Scientist: The target is a prefoldin domain-containing protein from Stenotrophomonas.

Target sequence: MAAHTSGGHPPEGVRFVHSGRQGAWSFHPNNLARLHELATAEVKRRRAQIARLEKERGSFEAERSAIGAALSLVERAANGPGTASRLVMSDYDSYFQDYCRSIDVDKYTKVLVEIDQAISNNKRRTEELLAAVETAEADIVFIERMIACPQERVFKLPLNPDYIE

Starting minibinder: MSEEEESEEDEEEREEYERLRKKLRELLREFLERAKPYLEDAIDAMERGEGGGYFDEIPEEIREVLREYLR

In silico complex, binder last:
């Protein structure tokens, strides 16, 4: 009868010893609960990083847009008179046009290239973090299944090592 | 912990982002200090229906960006 395995003793329960860096947690229910906690916290941390990157990128995009607008104005003033705008004081038009012709456009353009590179790098890193979050969320689902179905606890979890330690 | 502990490469990249932001803000402030009197006069003239000089020739979307930075 099942008295030997159900008589208060755990089944010949498998407690896998951690092996090296990739060691799976044991299948003891407390370890599964601990793994779930760690994976959930990791998703939360990575989503916070994503939010910060998105906010930073928005600030870069706004500042890049402002410089682009300034350069558009500079080019329009430098390249010709606003003949349709004779109602503006001519002294200010002349001073402004002279200023715009004196501007080192290459200096501004170099900064825009650097900003565009920074925006591109931010997008790449955001995509990498989103992919990592998807992996971690799949791991959470797997851990929840292991918690709900005890017979699957003997299976080594293919966890992302980043949130084990 | 590796997620909380940023690498030297991540710290260097963040510092570069901050440097670029400061450089961009310095350029924009430099432009606005020289251009502000003209832009303010142009906006006032447009409100009187008189035309805003070179400001009139800029697409409206771009003009809105410049107006926000004049505030």
């Amino acid at each position: 009868m099942a008295a030997h395995t159900s008589g208060g003793h755990p089944p010949e329960g498998v407690r896998f010893v951690h092996s090296g860096r990739q060691g799976a947690w044991s299948f003891h229910p407390n370890n599964l609960a601990r793994l779930h906690e760690l994976a959930t916290a990791e998703v939360k941390r990575r989503r916070a990083q994503i939010a910060r990157l998105e906010k930073e990128r928005g600030s870069f995009e706004a500042e890049r847009s402002a410089i682009g607008a300034a350069l558009s104005l500079v080019e329009r003033a430098a390249n010709g008179p606003g003949t349709a705008s004779r109602l503006v004081m001519s002294d200010y038009d002349s001073y402004f046009q002279d200023y715009c012709r004196s501007i080192d456009v290459d200096k501004y353009t170099k900064v825009l290239v650097e900003i565009d590179q920074a925006i591109s790098n931010n997008k790449r890193r955001t995509e990498e973090l989103l992919a990592a979050v998807e992996t971690a969320e799949a791991d959470i689902v797997f851990i929840e299944r292991m918690i709900a179905c005890p017979q699957e606890r003997v299976f080594k979890l293919p966890l992302n090592p980043d949130y084990i330690e | 912990m590796s997620e909380e502990e940023e690498s030297e490469e991540d710290e260097e990249e963040r510092e570069e982002y901050e440097r670029l932001r400061k450089k961009l803000r310095e350029l924009l402030r430099e432009f606005l200090e020289r251009a502000k009197p003209y832009l303010e006069d142009a906006i006032d003239a447009m409100e009187r229906g008189e035309g805003g000089g070179y400001f009139d020739e800029i697409p409206e979307e771009i003009r809105e960006v410049l107006r926000e930075y004049l505030r």

All structures and binding effects here are computed, not measured.

The first candidate makes the edits L28V and Y38I in the binder's first helix. L28 touches target A66 and I67, while Y38 lies against target Y92, D93 and F96, hydrogen-bonding to D93. Does binding improve?

Colleague: No, the prediction is a regression, with no reliable pose. Both replacements are smaller and beta-branched, which helices tend to dislike, and isoleucine cannot make that hydrogen bond. Either edit could be responsible.

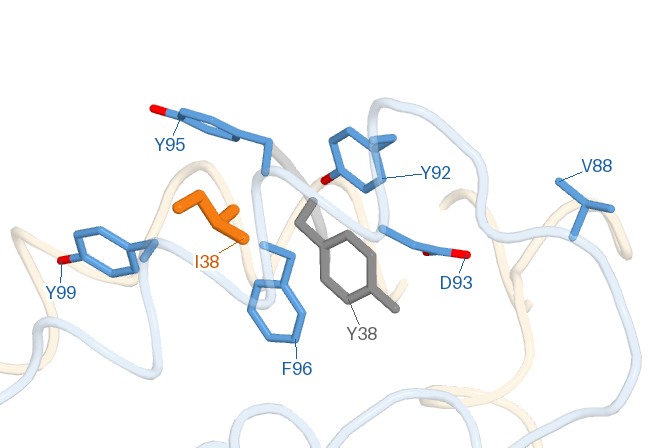
Y38I near target Y92, D93 and F96, with the old side chain gray, the new one orange and target residues blue. The close-ups each come from a single predicted structure, whose polar contacts are dashed; the text goes by what most predictions agree on, which may be fewer bonds.

Scientist: Loop residue E57 packs against target R76 and hydrogen-bonds to it through the backbone. Y69, in the second helix, touches target A66. Do E57R and Y69R weaken the interaction?

Colleague: Yes, predicted binding falls sharply, and the binder's placement is uncertain. Arginine may repel target R76 and suit the small, nonpolar A66 poorly.

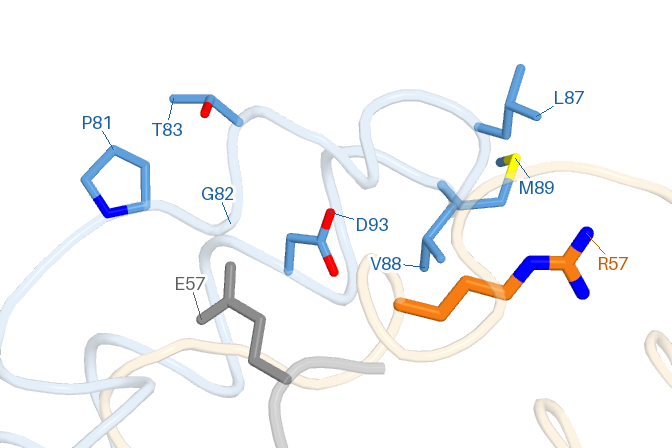
E57R overlaid on the earlier pose, near target P81, G82 and T83.

Scientist: Y54, in that loop, rests on target A77, D93 and F96. Does Y54N make it bind better?

Colleague: No, it is predicted to bind far worse, without a dependable pose. This edit stands alone, so the tyrosine matters, probably because its ring covers a surface that asparagine cannot.

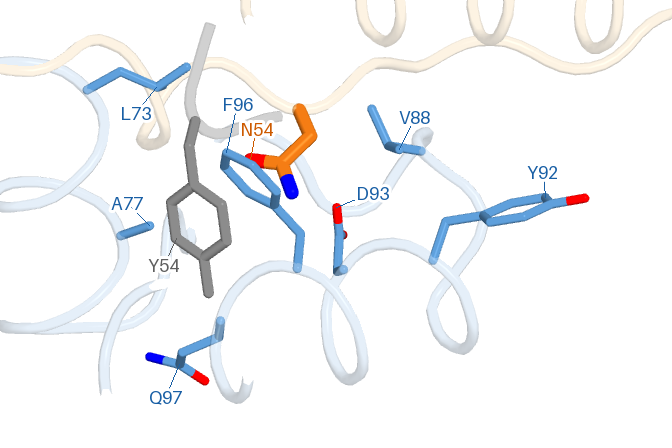
Y54N overlaid on the earlier pose, near target A77, D93 and F96.

Scientist: E61, early in the second helix, has no steady target contact. Is E61P tighter or looser?

Colleague: Much tighter in the prediction, and it becomes the reference. Proline makes no steady contact either. Elsewhere, binder E16 no longer sits close to the like-charged target E114, but R19 loses its salt bridge there and Y54 leaves target F96. Contacts don't readily explain the gain; proline may stabilize the start of the helix.

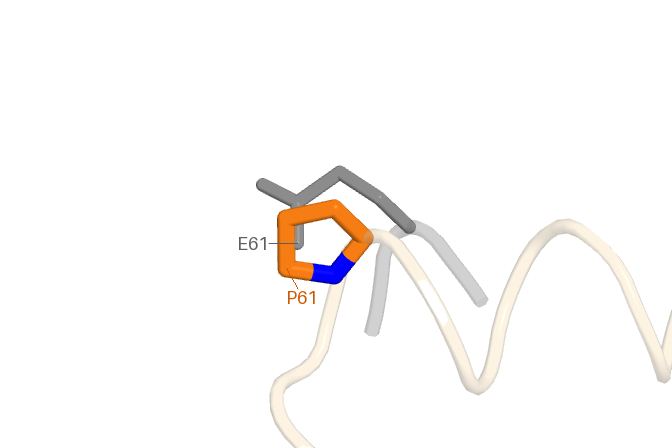
E61P, with no target residue close enough to draw.

Scientist: In this reference, D10 lacks a steady partner, and L24 touches target E63, I67, V111 and I115. Are D10E and L24A an improvement?

Colleague: Yes, a predicted improvement, and both carry forward. E10 hydrogen-bonds to target Q49 and forms a salt bridge with R52. A24 keeps only target E63, while binder L27 picks up target I67. Glutamate's longer reach may help, and alanine may let the helix settle differently, but neither is tested alone.

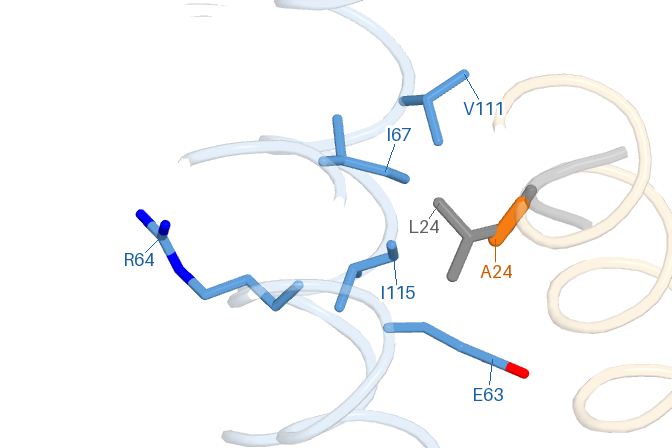
L24A near target E63, I67, V111 and I115.

Scientist: E6 and E13 form salt bridges with target R46 and R125, respectively. L20 meets target F60, E114 and I115, and R25 grazes target E63. Do E6I, E13D, L20K and R25E weaken binding?

Colleague: No, predicted binding is essentially unaffected, and the reference stays. Both bridges go, K20 retains only target F60, and E25 sits near the like-charged target E63. The contacts don't explain this tolerance.

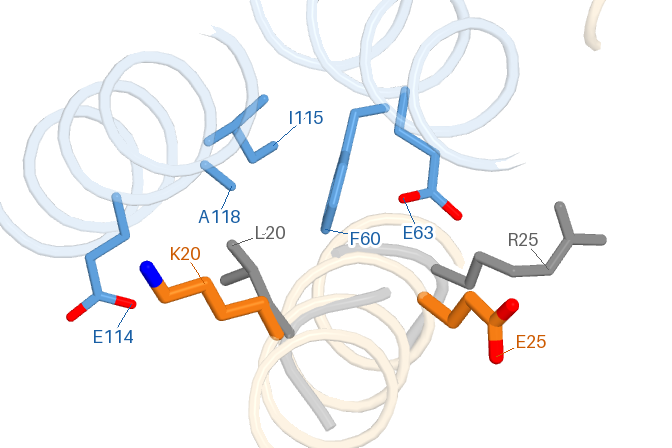
L20K and R25E near target F60, E63, E114 and I115.

Scientist: R14 has no regular partner, and Y38 packs against target Y92, D93 and F96. Do R14W and Y38Q help?

Colleague: No, modelled binding is worse. W14 reaches target R52 and L53, but Q38 keeps only target Y92 and F96. Losing a ring beside those aromatics may outweigh the added packing.

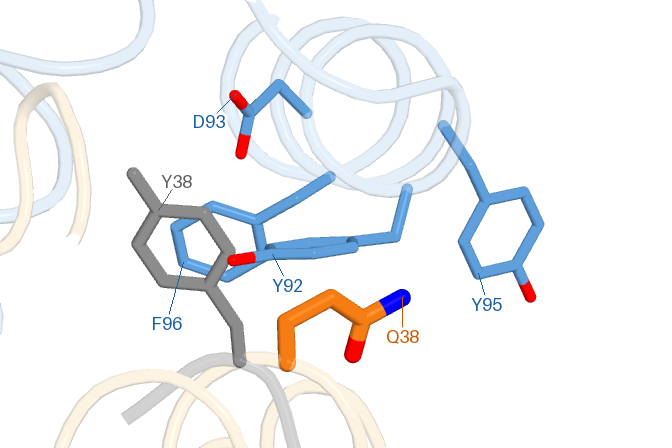
Y38Q near target Y92, D93 and F96.

Scientist: Next come R25M, F31Y, E57D and Y69R. On the target, R25 brushes E63, F31 touches A70 and V74, E57 meets R76 and forms a salt bridge with R86, and Y69 touches A66. Tighter or looser?

Colleague: Far looser, by prediction, with no trustworthy pose. Y31 could push a hydroxyl into a nonpolar patch. Y69R also appears in an earlier large loss, though never alone.

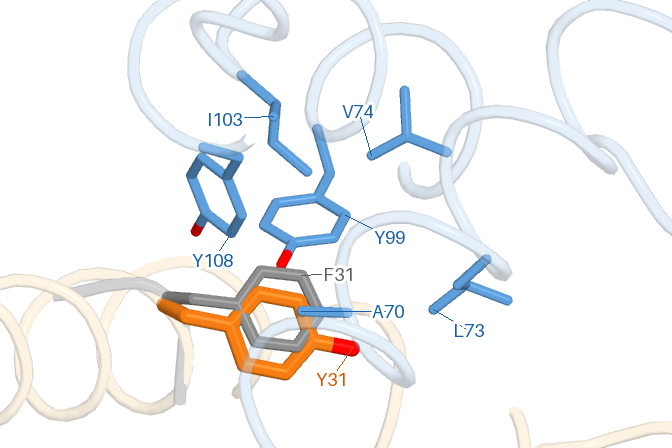
F31Y near target A70, L73 and V74.

Scientist: M1 and R14 lack steady contacts, and L28 touches target A66 and I67. Y54 now packs against target R76, A77, R86 and Q97, hydrogen-bonding to Q97 and the P81 backbone. Do M1L, R14N, L28W and Y54Q improve things?

Colleague: No, they bring a large predicted regression. L1 stays unengaged, N14 skims target E56, W28 trades target I67 for A70, and Q54 keeps only target R86. Given Y54N, the missing tyrosine is a likely contributor.

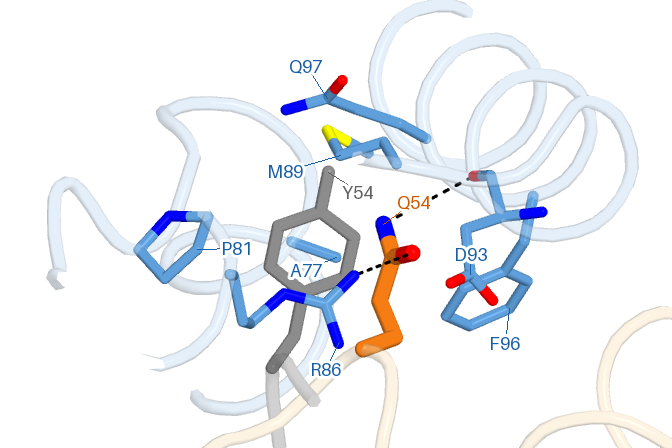
Y54Q near target A77, P81, R86 and Q97.

Scientist: R21 lies against target S59, F60 and E63, with a salt bridge to E63. Does R21K weaken the interaction?

Colleague: Yes, in the prediction. K21 touches only target F60, and binder Y54 loses its bond to the target P81 backbone. Lysine keeps the charge but seems unable to reproduce arginine's reach and broad tip.

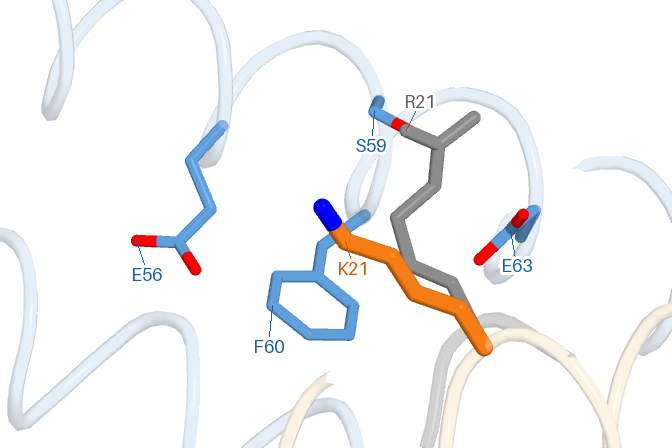
R21K near target S59, F60 and E63.

Scientist: S7 has no steady contact, and L28 meets target A66 and I67. R34 packs against target Y99 and hydrogen-bonds to Y95, while D41 grazes target Y92. Do S7T, L28M, R34G and D41H strengthen binding?

Colleague: Yes, computed binding goes up, making this the reference. T7 brushes target R45, M28 adds target A70, G34 bonds to target Y95 through its backbone, and H41 packs against target Y92. Binder E10 gains a salt bridge to target R45, while binder R21 loses its packing against target S59 and F60. Flexible methionine may suit the alanine-rich surface, but no edit can take sole credit.

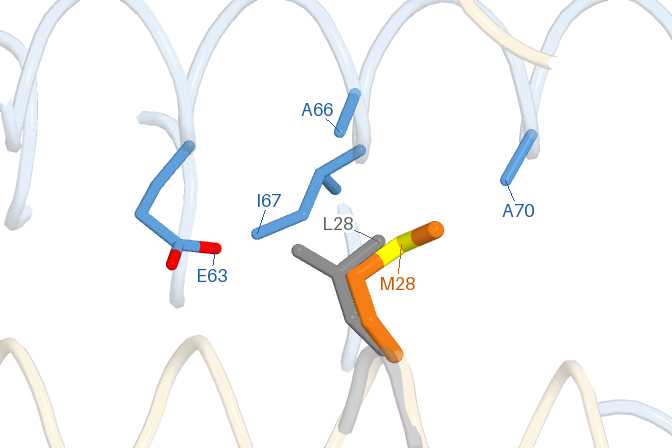
L28M near target A66, I67 and A70.

Scientist: Y54 now touches target R76, A77, A84, D93 and Q97, still hydrogen-bonding to Q97 and the P81 backbone. Is Y54P tighter or looser?

Colleague: Looser, as modelled. The pose shifts, with P54 against target P81, L87, M89 and D93, and binder E10 loses its bridge to target R45. Proline offers packing, but the anchor seems to need tyrosine's size and hydroxyl.

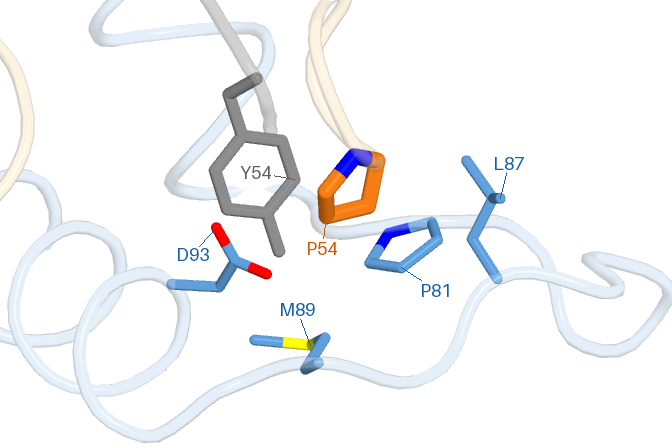
Y54P near target P81, L87, M89 and D93, with the old binder overlaid on the new pose.

Scientist: Here R21 only skims target S59 and F60, and F55 grazes target L73. Are R21K and F55Y an improvement?

Colleague: No, predicted binding is neither better nor worse. K21 packs against target F60, Y55 still only grazes target L73, and the bridge from binder E10 to target R45 disappears. Both edited positions appear peripheral in this reference.

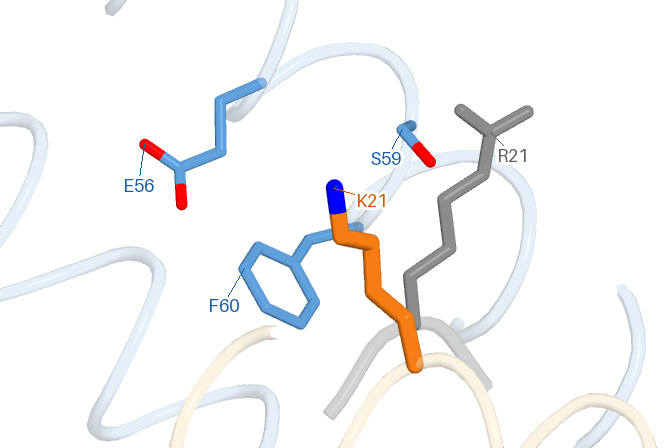
R21K near target E56, S59 and F60.

Scientist: E3 has no steady partner. K23 touches target V111 and forms a salt bridge with E114, M28 covers target A66, I67 and A70, and Y54 has its contacts around target A77 and Q97. Do E3M, K23H, M28N and Y54N weaken binding?

Colleague: Yes, greatly, according to the prediction, and the pose moves. M3 remains unengaged, and H23 loses the bridge. N28 hydrogen-bonds to target E63 and the I67 backbone, while N54 merely brushes target R76. The new polar bonds probably cannot replace the lost packing, and Y54N is already costly alone in the starting design.

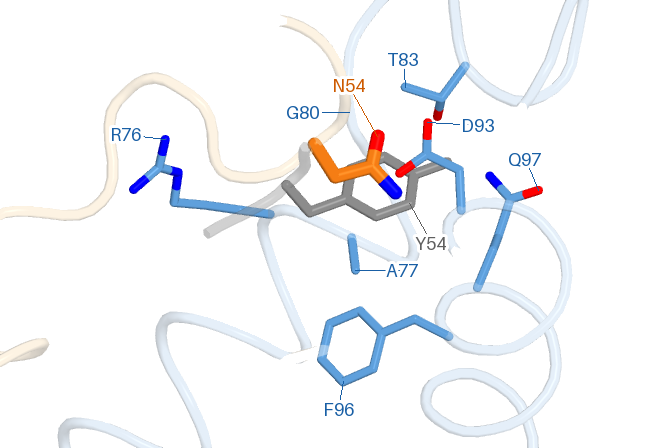
Y54N near target R76, A77, D93 and Q97.

Scientist: With R21 just skimming target S59 and F60, does R21K alone make it bind better?

Colleague: No, computed binding stays about the same. K21 rests on target F60, and binder E10 again loses its bridge to target R45. The earlier penalty probably reflects contacts, including the bridge to target E63, that arginine no longer makes here.

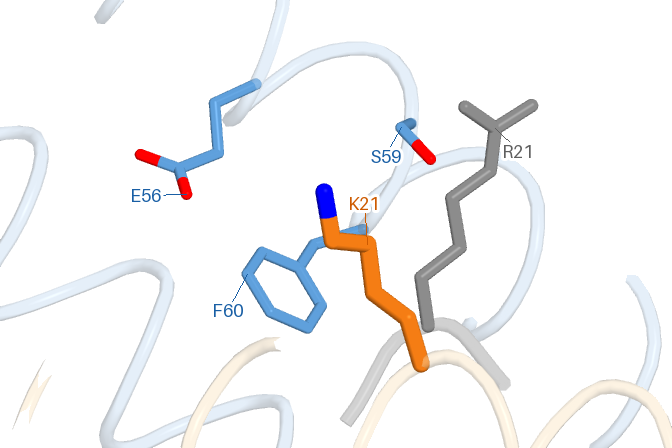
R21K alone, near target E56, S59 and F60.

Scientist: E13 forms a salt bridge with target R125, and L27 touches target I67, K107, Y108 and V111. F31 packs against target A70, V74, I103 and Y108. Y38 meets target M89, Y92, D93 and F96, hydrogen-bonding to D93. Are E13V, L27K, F31G and Y38W tighter or looser?

Colleague: Far looser in the prediction, with no convincing pose. Plausibly, lysine brings charge beside target K107, glycine empties a hydrophobic site, and tryptophan fits poorly, but their effects can't be separated.

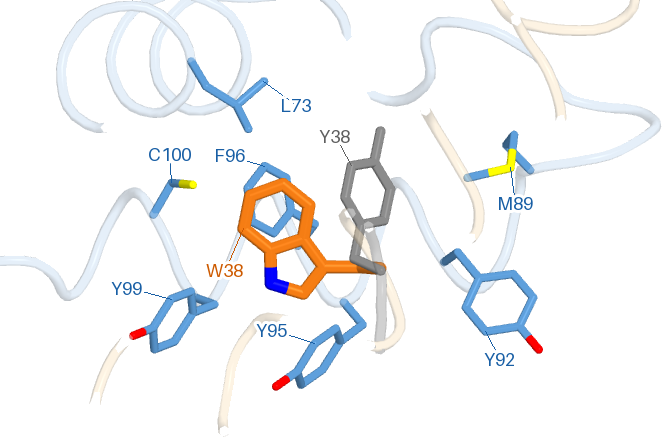
Y38W overlaid on the earlier pose, near target M89, Y92 and F96.

Scientist: Which design is best overall?

Colleague: The one carrying S7T, D10E, L24A, L28M, R34G, D41H and E61P. It is predicted to bind far better than the start, with a confidently modelled interface.

Its sequence is: MSEEEETEEEEEEREEYERLRKKARELMREFLEGAKPYLEHAIDAMERGEGGGYFDEIPEPIREVLREYLR

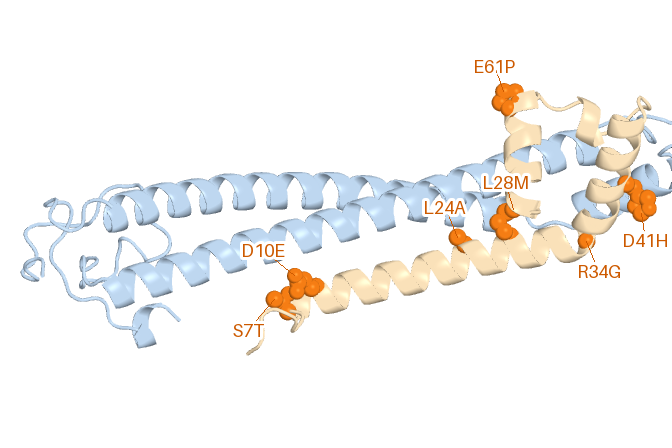
The whole final complex, with the target pale blue, the binder pale orange and side chains changed from the start as orange spheres.

Scientist: What does this target want from a binder?

Colleague: The predictions most clearly favor tyrosine at binder position 54, packing near target A77 and hydrogen-bonding to Q97 and the P81 backbone. They also favor proline at binder position 61, despite its lack of steady contact.

On less direct evidence, they favor a nonpolar face of binder L27, M28 and F31 against target I67, A70, V74 and Y108, with binder Y38 beside target Y92, D93 and F96. Binder I58, I62, V65 and L66 cover the surface around target A69 and L73, though none is tested. Charges pair at the edges, binder E10 with target R45 and binder K23 with target E114, but some salt bridges appear dispensable.

The predictions argue against replacing binder Y54 with smaller residues and, from combined edits only, against disturbing F31 or Y38 or putting arginine at binder positions 57 and 69.